# Nanobody substitutions against an ArsR family regulator

The target was a DNA-binding transcriptional ArsR family regulator from Thermomonosporaceae.

Target sequence: MPDQATGGPREAAQLGCGAAVEPPSEKLREFLKGLASEQRQQMLELFAGGVELTVGTVAERLGIGQSNASQQLALLRRGGLLTSRKDGKQVRYRVDTLAVERSLTELQNYLRTCCPPSDTGDG

Starting nanobody, numbered sequentially along its chain: QVQLVESGGGLVQPRGSLRLSCAASGFTISGKSMSWYRQAPGKEREMVSTIWSSGGSTNYSDSVKGRFTISRDNAKNTVYLHMNSLKPEDTAVYYCNALSMVDSPWGQGTQVTVSS

Folding the sequences together gives this model.
Amino acid sequence: MPDQATGGPREAAQLGCGAAVEPPSEKLREFLKGLASEQRQQMLELFAGGVELTVGTVAERLGIGQSNASQQLALLRRGGLLTSRKDGKQVRYRVDTLAVERSLTELQNYLRTCCPPSDTGDG
Amino acid sequence: QVQLVESGGGLVQPRGSLRLSCAASGFTISGKSMSWYRQAPGKEREMVSTIWSSGGSTNYSDSVKGRFTISRDNAKNTVYLHMNSLKPEDTAVYYCNALSMVDSPWGQGTQVTVSS
């Protein structure tokens, strides 16, 4: 019986979710951290419509210092919510739509593995 | 055609009060974040206050916190800036703008002058 019969107290049985649940990736954790701030959610609103903005423009529109704006934008980029490109001496940020979609997919898969929806009928 | 028209400025004594209005046409302000900016002679334009689309959260620059209040009336398509305890340093042309619109135009602004 060399199957998934974890006849002892293995991780799957101890977790209570059925098969073993992998923890969220570091990328997914950074995505969630990036979204977990009202200030950063407000900052994301500036990028509506797919616009590209510099650090200076973000700082001006939010009324915050450039160092603070740069730090918050870096957190959003680390979380995959924004991407950046170099434009001369300036860095321009925009929403990273593909990375956001990948993170949402990973989150959904993680939750469904741990807590699958109930849709089986009784037989 | 998108337009923003500021009004309500004037000459006021220190510690006085003014109420600025920003009337939008060509788009609705409902669901959009709206901001006030100001520009004094020889200085760069700076943010004064923002009212966010998400539930009316507000933000203020440090120089005006506790003295200015931003509000909106979506039915009148208008944003307001209530300015209290005015100081000579508040002297500037005040502008509003739609924060989340790519090409939101700037209006002519409204002059606020606080006598020294």

All structures and changes in binding were computational predictions, not laboratory measurements.

## Positions 99 and 53 in CDR3 and CDR2

The first step, L99Y in the binder's CDR3, ranked worse than the starting design. Neither version could be placed on the target with confidence, so no contact explained why the larger, aromatic side chain fared less well. The starting design remained the parent, the best design so far and the basis for the next step.

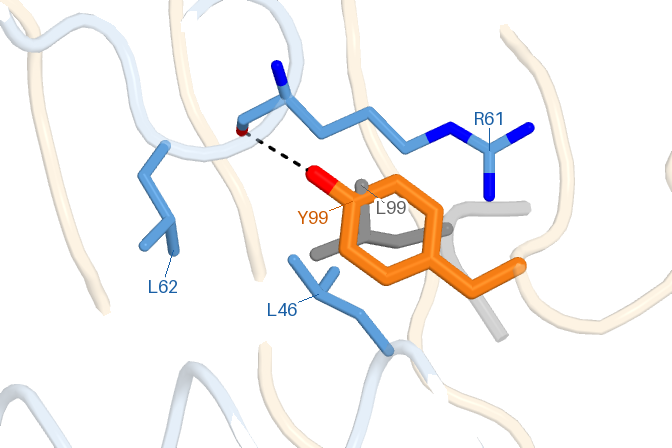
Binder substitution L99Y, with the old side chain in gray, the new one in orange and target residues L46, R61 and L62 in blue. Dashes in these pictures mark polar contacts in a single prediction; the text counts only contacts that most of the models share.

S53E, in CDR2, was predicted to weaken binding. It exchanged a small hydroxyl side chain for a longer, negatively charged one. With the pose uncertain both before and after, the cause was unclear, and serine was retained.

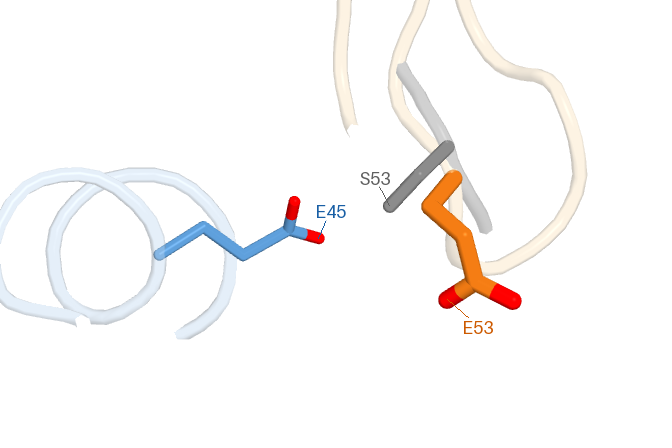
Binder substitution S53E, shown with target E45.

L99I ranked better and became the new parent. The binder now had a defined pose, in which I99 lay against L46 in a target helix. Isoleucine is as large as leucine and similarly hydrophobic, but it branches closer to the backbone, so the gain probably came from a shape better suited to this nonpolar spot.

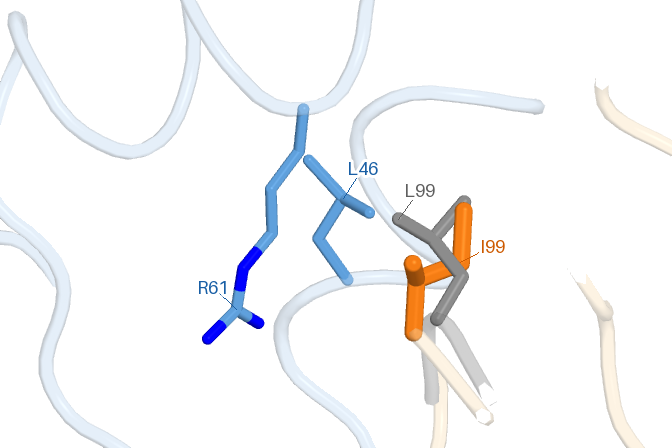
Binder substitution L99I, shown with target L46 and R61.

## The CDR2 and CDR1 surface

W52Y, in CDR2, ranked far worse than the I99 parent. The tryptophan had rested against target Q42, E45 and L62, whereas the tyrosine variant had no reliable pose. Being aromatic was evidently not enough, and the broader double ring may have been needed to span these residues.

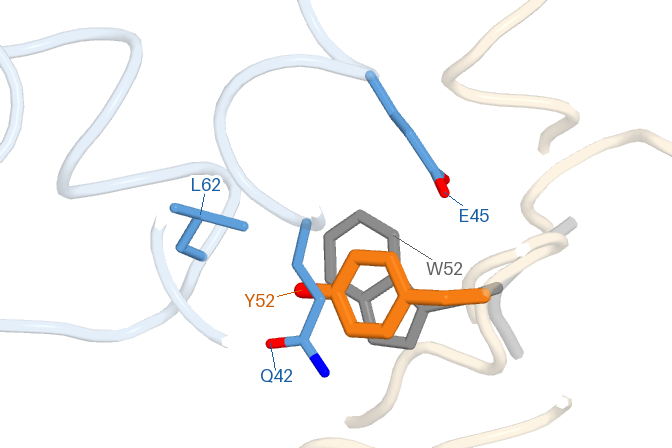
Binder substitution W52Y, shown with target Q42, E45 and L62.

The W52D variant was likewise expected to be a much weaker binder, and its placement was also uncertain. Aspartate removed the ring that had covered target Q42, E45 and L62, and it would have brought a negative charge near E45. Both replacements pointed to a need for tryptophan's large, flat surface, and W52 stayed.

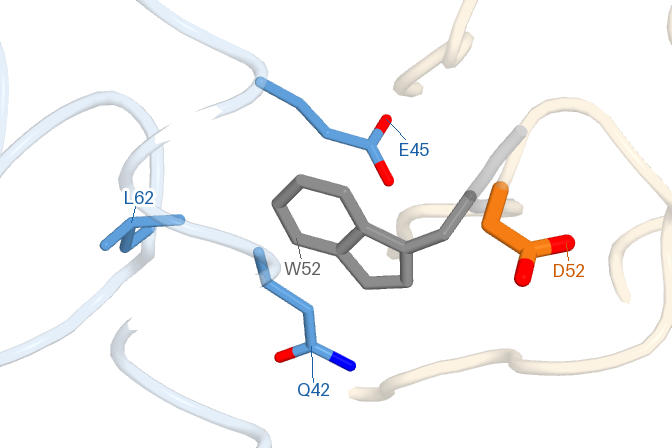
The W52D variant laid onto the parent's pose, with target Q42, E45 and L62.

In CDR1, S33D was predicted to weaken binding greatly. The parent's serine formed a hydrogen bond with target E45, but the variant had no dependable pose. A serine hydroxyl can donate a hydrogen bond to a carboxylate, while a charged aspartate cannot and would probably repel it.

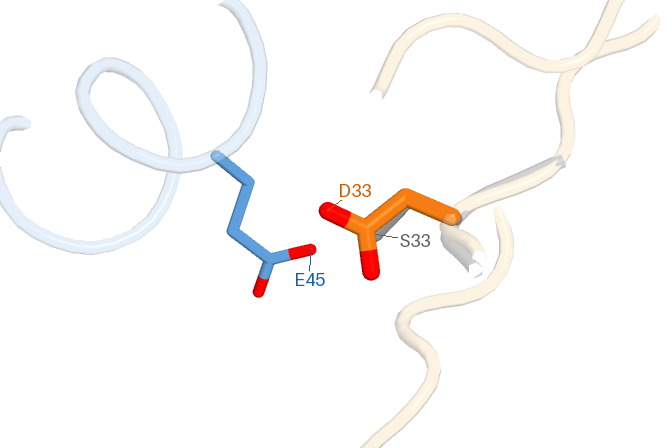
The S33D variant laid onto the parent's pose, with target E45.

S57G, back in CDR2, ranked worse. Glycine replaced a serine that had hydrogen-bonded to target Q42, and the binder's position became uncertain. Loss of that bond, added flexibility in the loop or both could have been responsible.

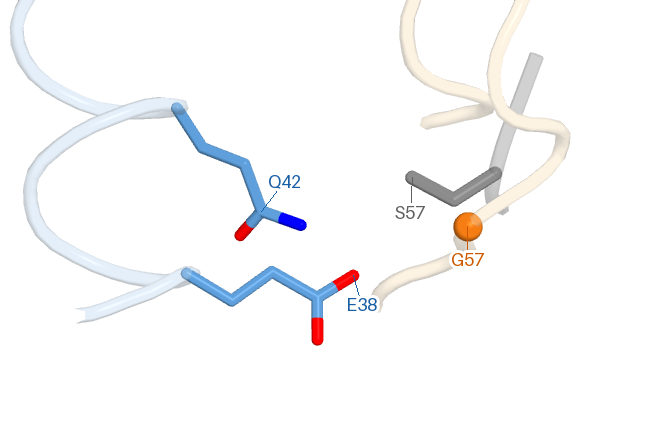
Binder substitution S57G, shown with target E38 and Q42.

A large loss of binding was predicted for N59L, also in CDR2. The asparagine had made another hydrogen bond to target Q42, and with leucine no convincing pose emerged. Leucine is similar in size but has no polar group on its side chain, which suggested that polarity mattered here.

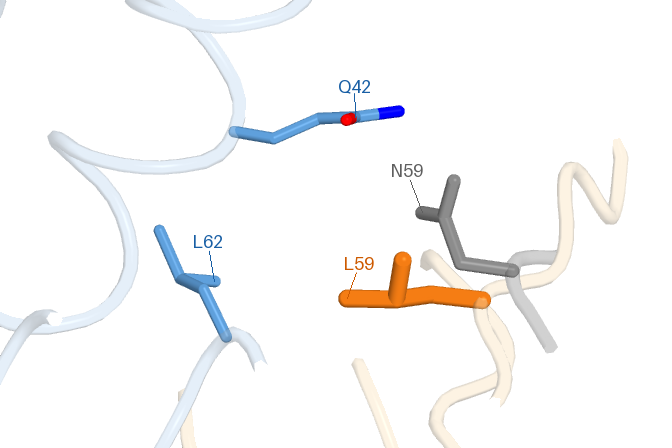
Binder substitution N59L, shown with target Q42 and L62.

N59R ranked about level with the parent. Arginine gave up the hydrogen bond to target Q42 and only grazed target L62 and I64. That particular bond therefore seemed dispensable, and the two steps together suggested that the site accepted a polar side chain more readily than a hydrophobic one. The parent kept N59.

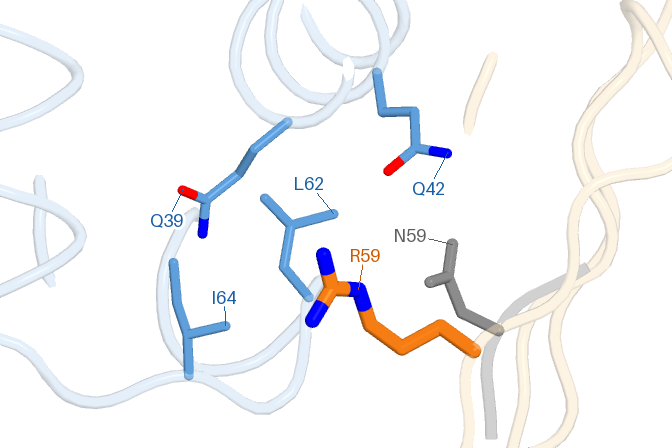
Binder substitution N59R, shown with target Q39, Q42, L62 and I64.

S54N left predicted binding essentially unchanged and was not adopted. The hydrogen bond from this CDR2 serine to target E45 gave way to marginal contact between the asparagine and target Q41 and E45. The bond may have contributed little, or the new contacts may have offset its loss.

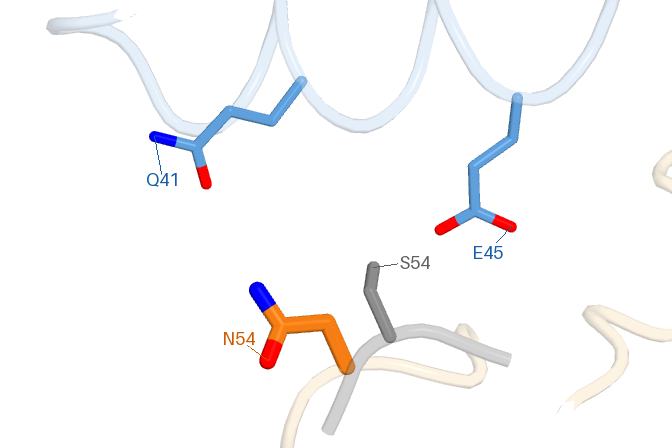
Binder substitution S54N, shown with target Q41 and E45.

## Positions facing target L46 and E45

With I99Q in CDR3, the design was expected to be a weaker binder. Isoleucine had packed against target L46, while the glutamine variant could not be placed reliably. A flexible side chain ending in a polar amide was probably a poorer partner for the target's leucine than the compact, branched hydrocarbon.

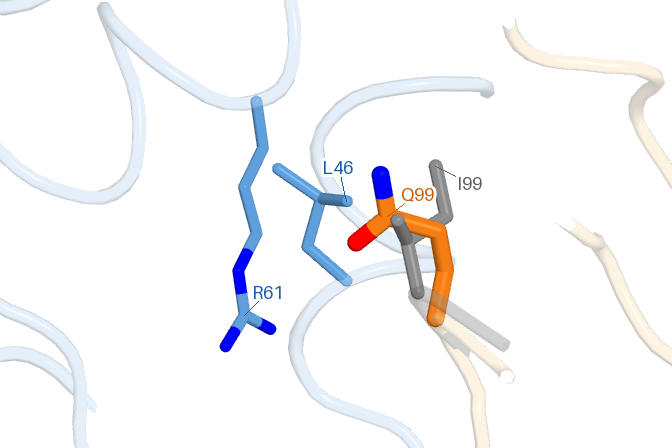
Binder substitution I99Q, shown with target L46 and R61.

S53K ranked worse, leaving L99I as the only substitution carried forward so far. Binder S53 had hydrogen-bonded to target E45, and although lysine could in principle pair with that acid, the variant lacked a clear pose. Long side chains of both charges had now lost to serine, so size may have mattered more than charge at this position.

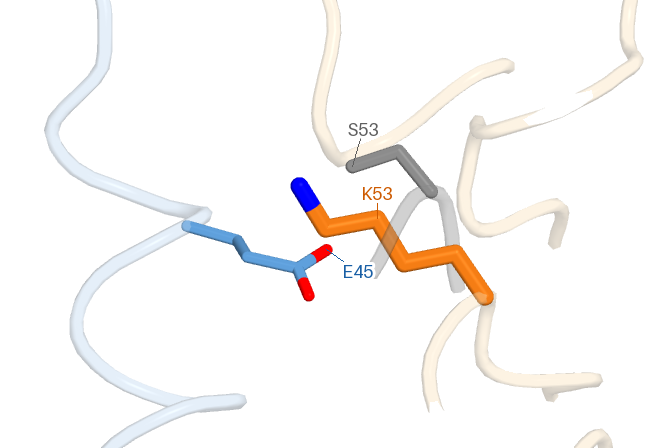
Binder substitution S53K, shown with target E45.

## CDR3 positions 104 and 100

S104L was predicted to strengthen binding greatly, and L99I+S104L became the parent. Neither serine nor leucine at this position made a persistent contact with the target, but contacts changed elsewhere. Binder S33 gained a backbone hydrogen bond to target E45, binder I99 began to pack against the same glutamate, and binder V102 came to rest on target L46. Meanwhile, target E45 lost its packing with binder W52 and its hydrogen bond with binder S53, and V102 left target G49. Leucine may have altered how CDR3 sat against the rest of the nanobody, although the contacts did not establish a mechanism.

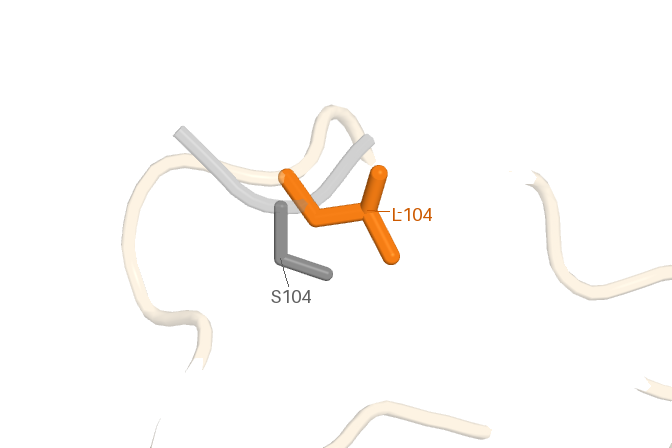
Binder substitution S104L, with no target residue near enough to be drawn.

Against this new parent, S100N ranked far worse. Serine had only brushed target E45 and A48, whereas asparagine formed a hydrogen bond to E45. Binder W52 regained its packing on that glutamate, but binder S33 lost its backbone hydrogen bond to it, and binder V102 lost contact with target L53. The larger side chain appeared to make its own bond at the expense of a more favorable arrangement around it.

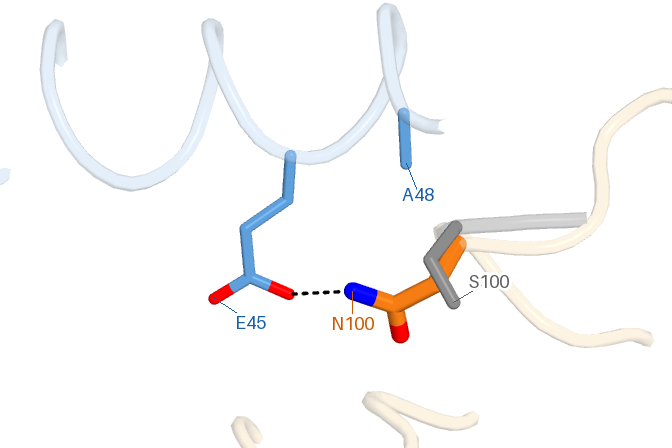
Binder substitution S100N, shown with target E45 and A48.

## Positions facing target R61, L46 and Q42

S35D, in CDR1, was expected to give a much weaker binder. Where serine had made only slight contact with target R61, aspartate formed a salt bridge, and the pose shifted. Target R61 gained packing from binder M47 and a hydrogen bond from binder T50, while binder W52 reached target L46. However, the binder's framework residue Y37 lost both its packing on R61 and its hydrogen bond to that residue's backbone. The backbone hydrogen bond from binder S33 to target E45 also disappeared. The new charge pair seemed to draw the binder away from contacts that were worth more.

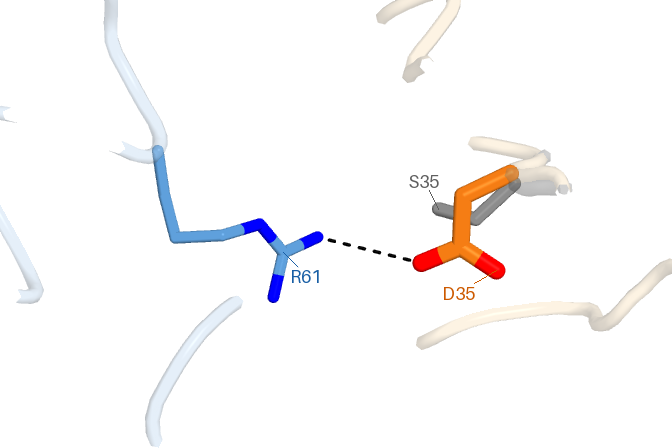
Binder substitution S35D with target R61, the parent laid onto the variant's pose.

I99D ranked far worse than the parent. Isoleucine had been lying against target E45 and L46, and the aspartate variant had no trustworthy pose. A carboxylate would be expected to repel the glutamate and offer little to the leucine. Together with the leucine, tyrosine and glutamine results, this suggested that position 99 depended on both nonpolar character and a particular shape.

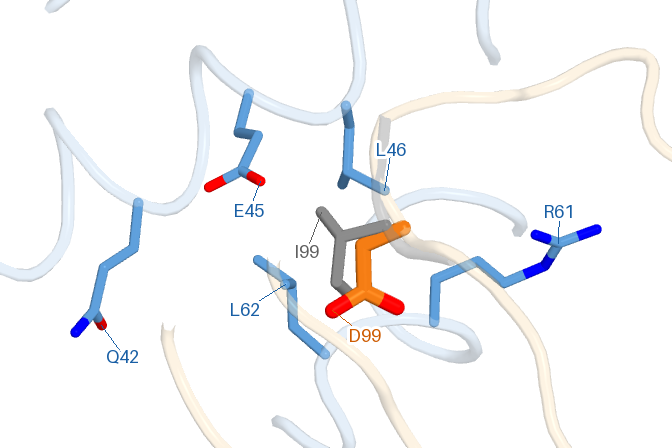
The I99D variant laid onto the parent's pose, with target Q42, E45, L46, R61 and L62.

S57N was predicted to weaken binding sharply and was not kept. In this parent, serine touched target E38 and Q42 only lightly. Asparagine retained just the faint contact with E38, and binder S33 lost its backbone hydrogen bond to target E45. Since glycine had also ranked worse, serine may have been the size that best fitted this part of CDR2, though such small local changes did not fully explain so large a drop.

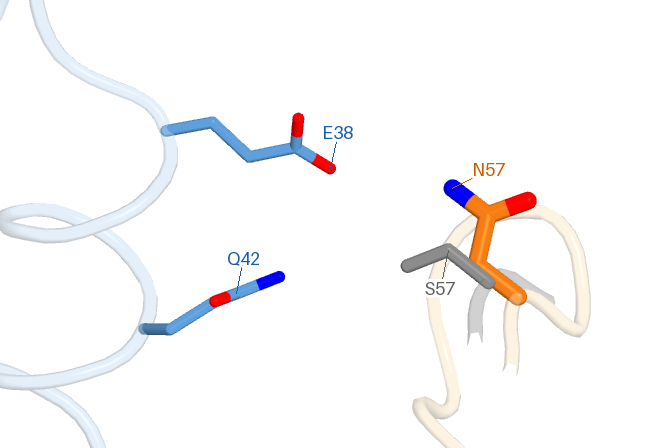
Binder substitution S57N, shown with target E38 and Q42.

## The interface as a whole

The best design was L99I+S104L, which ranked far better than the starting nanobody. Its interface was predicted with moderate confidence.

Final sequence: QVQLVESGGGLVQPRGSLRLSCAASGFTISGKSMSWYRQAPGKEREMVSTIWSSGGSTNYSDSVKGRFTISRDNAKNTVYLHMNSLKPEDTAVYYCNAISMVDLPWGQGTQVTVSS

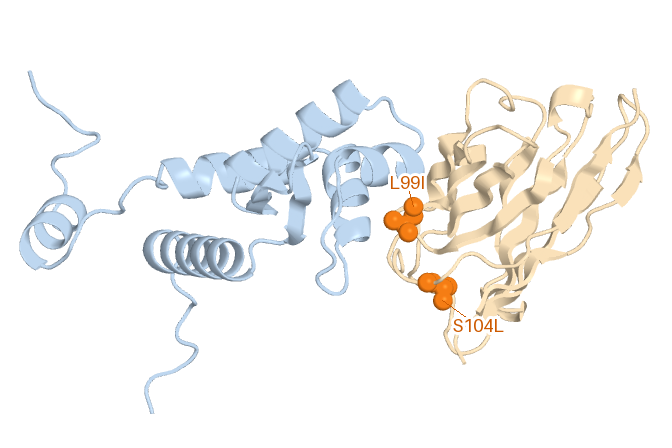
The final complex, with the target in pale blue, the binder in pale orange and the side chains that differ from the start as orange spheres.

In the modelled complex, binder S33 hydrogen-bonded to target E45 through both side chain and backbone, and binder W52 covered target Q42 and L62. From CDR3, I99 packed against target E45 and L46, while V102 lay on target L46 and L53 and made a backbone hydrogen bond to R61. The framework also contributed: Y37 and W106 packed against target R61, Y37 hydrogen-bonded to its backbone, and M47 rested on target L62 and G63.

For a binder to this target, the predictions favored isoleucine at 99, tryptophan at 52 and a small hydrogen-bond donor at 33, supported by leucine at 104 outside the direct interface. They also favored serine at 35, 53, 57 and 100 and a polar residue at 59, with either serine or asparagine at 54. They disfavored acidic side chains near target E45, longer side chains at 53, 57 and 100, and new polar bonds that displaced the existing contacts with target E45 and R61.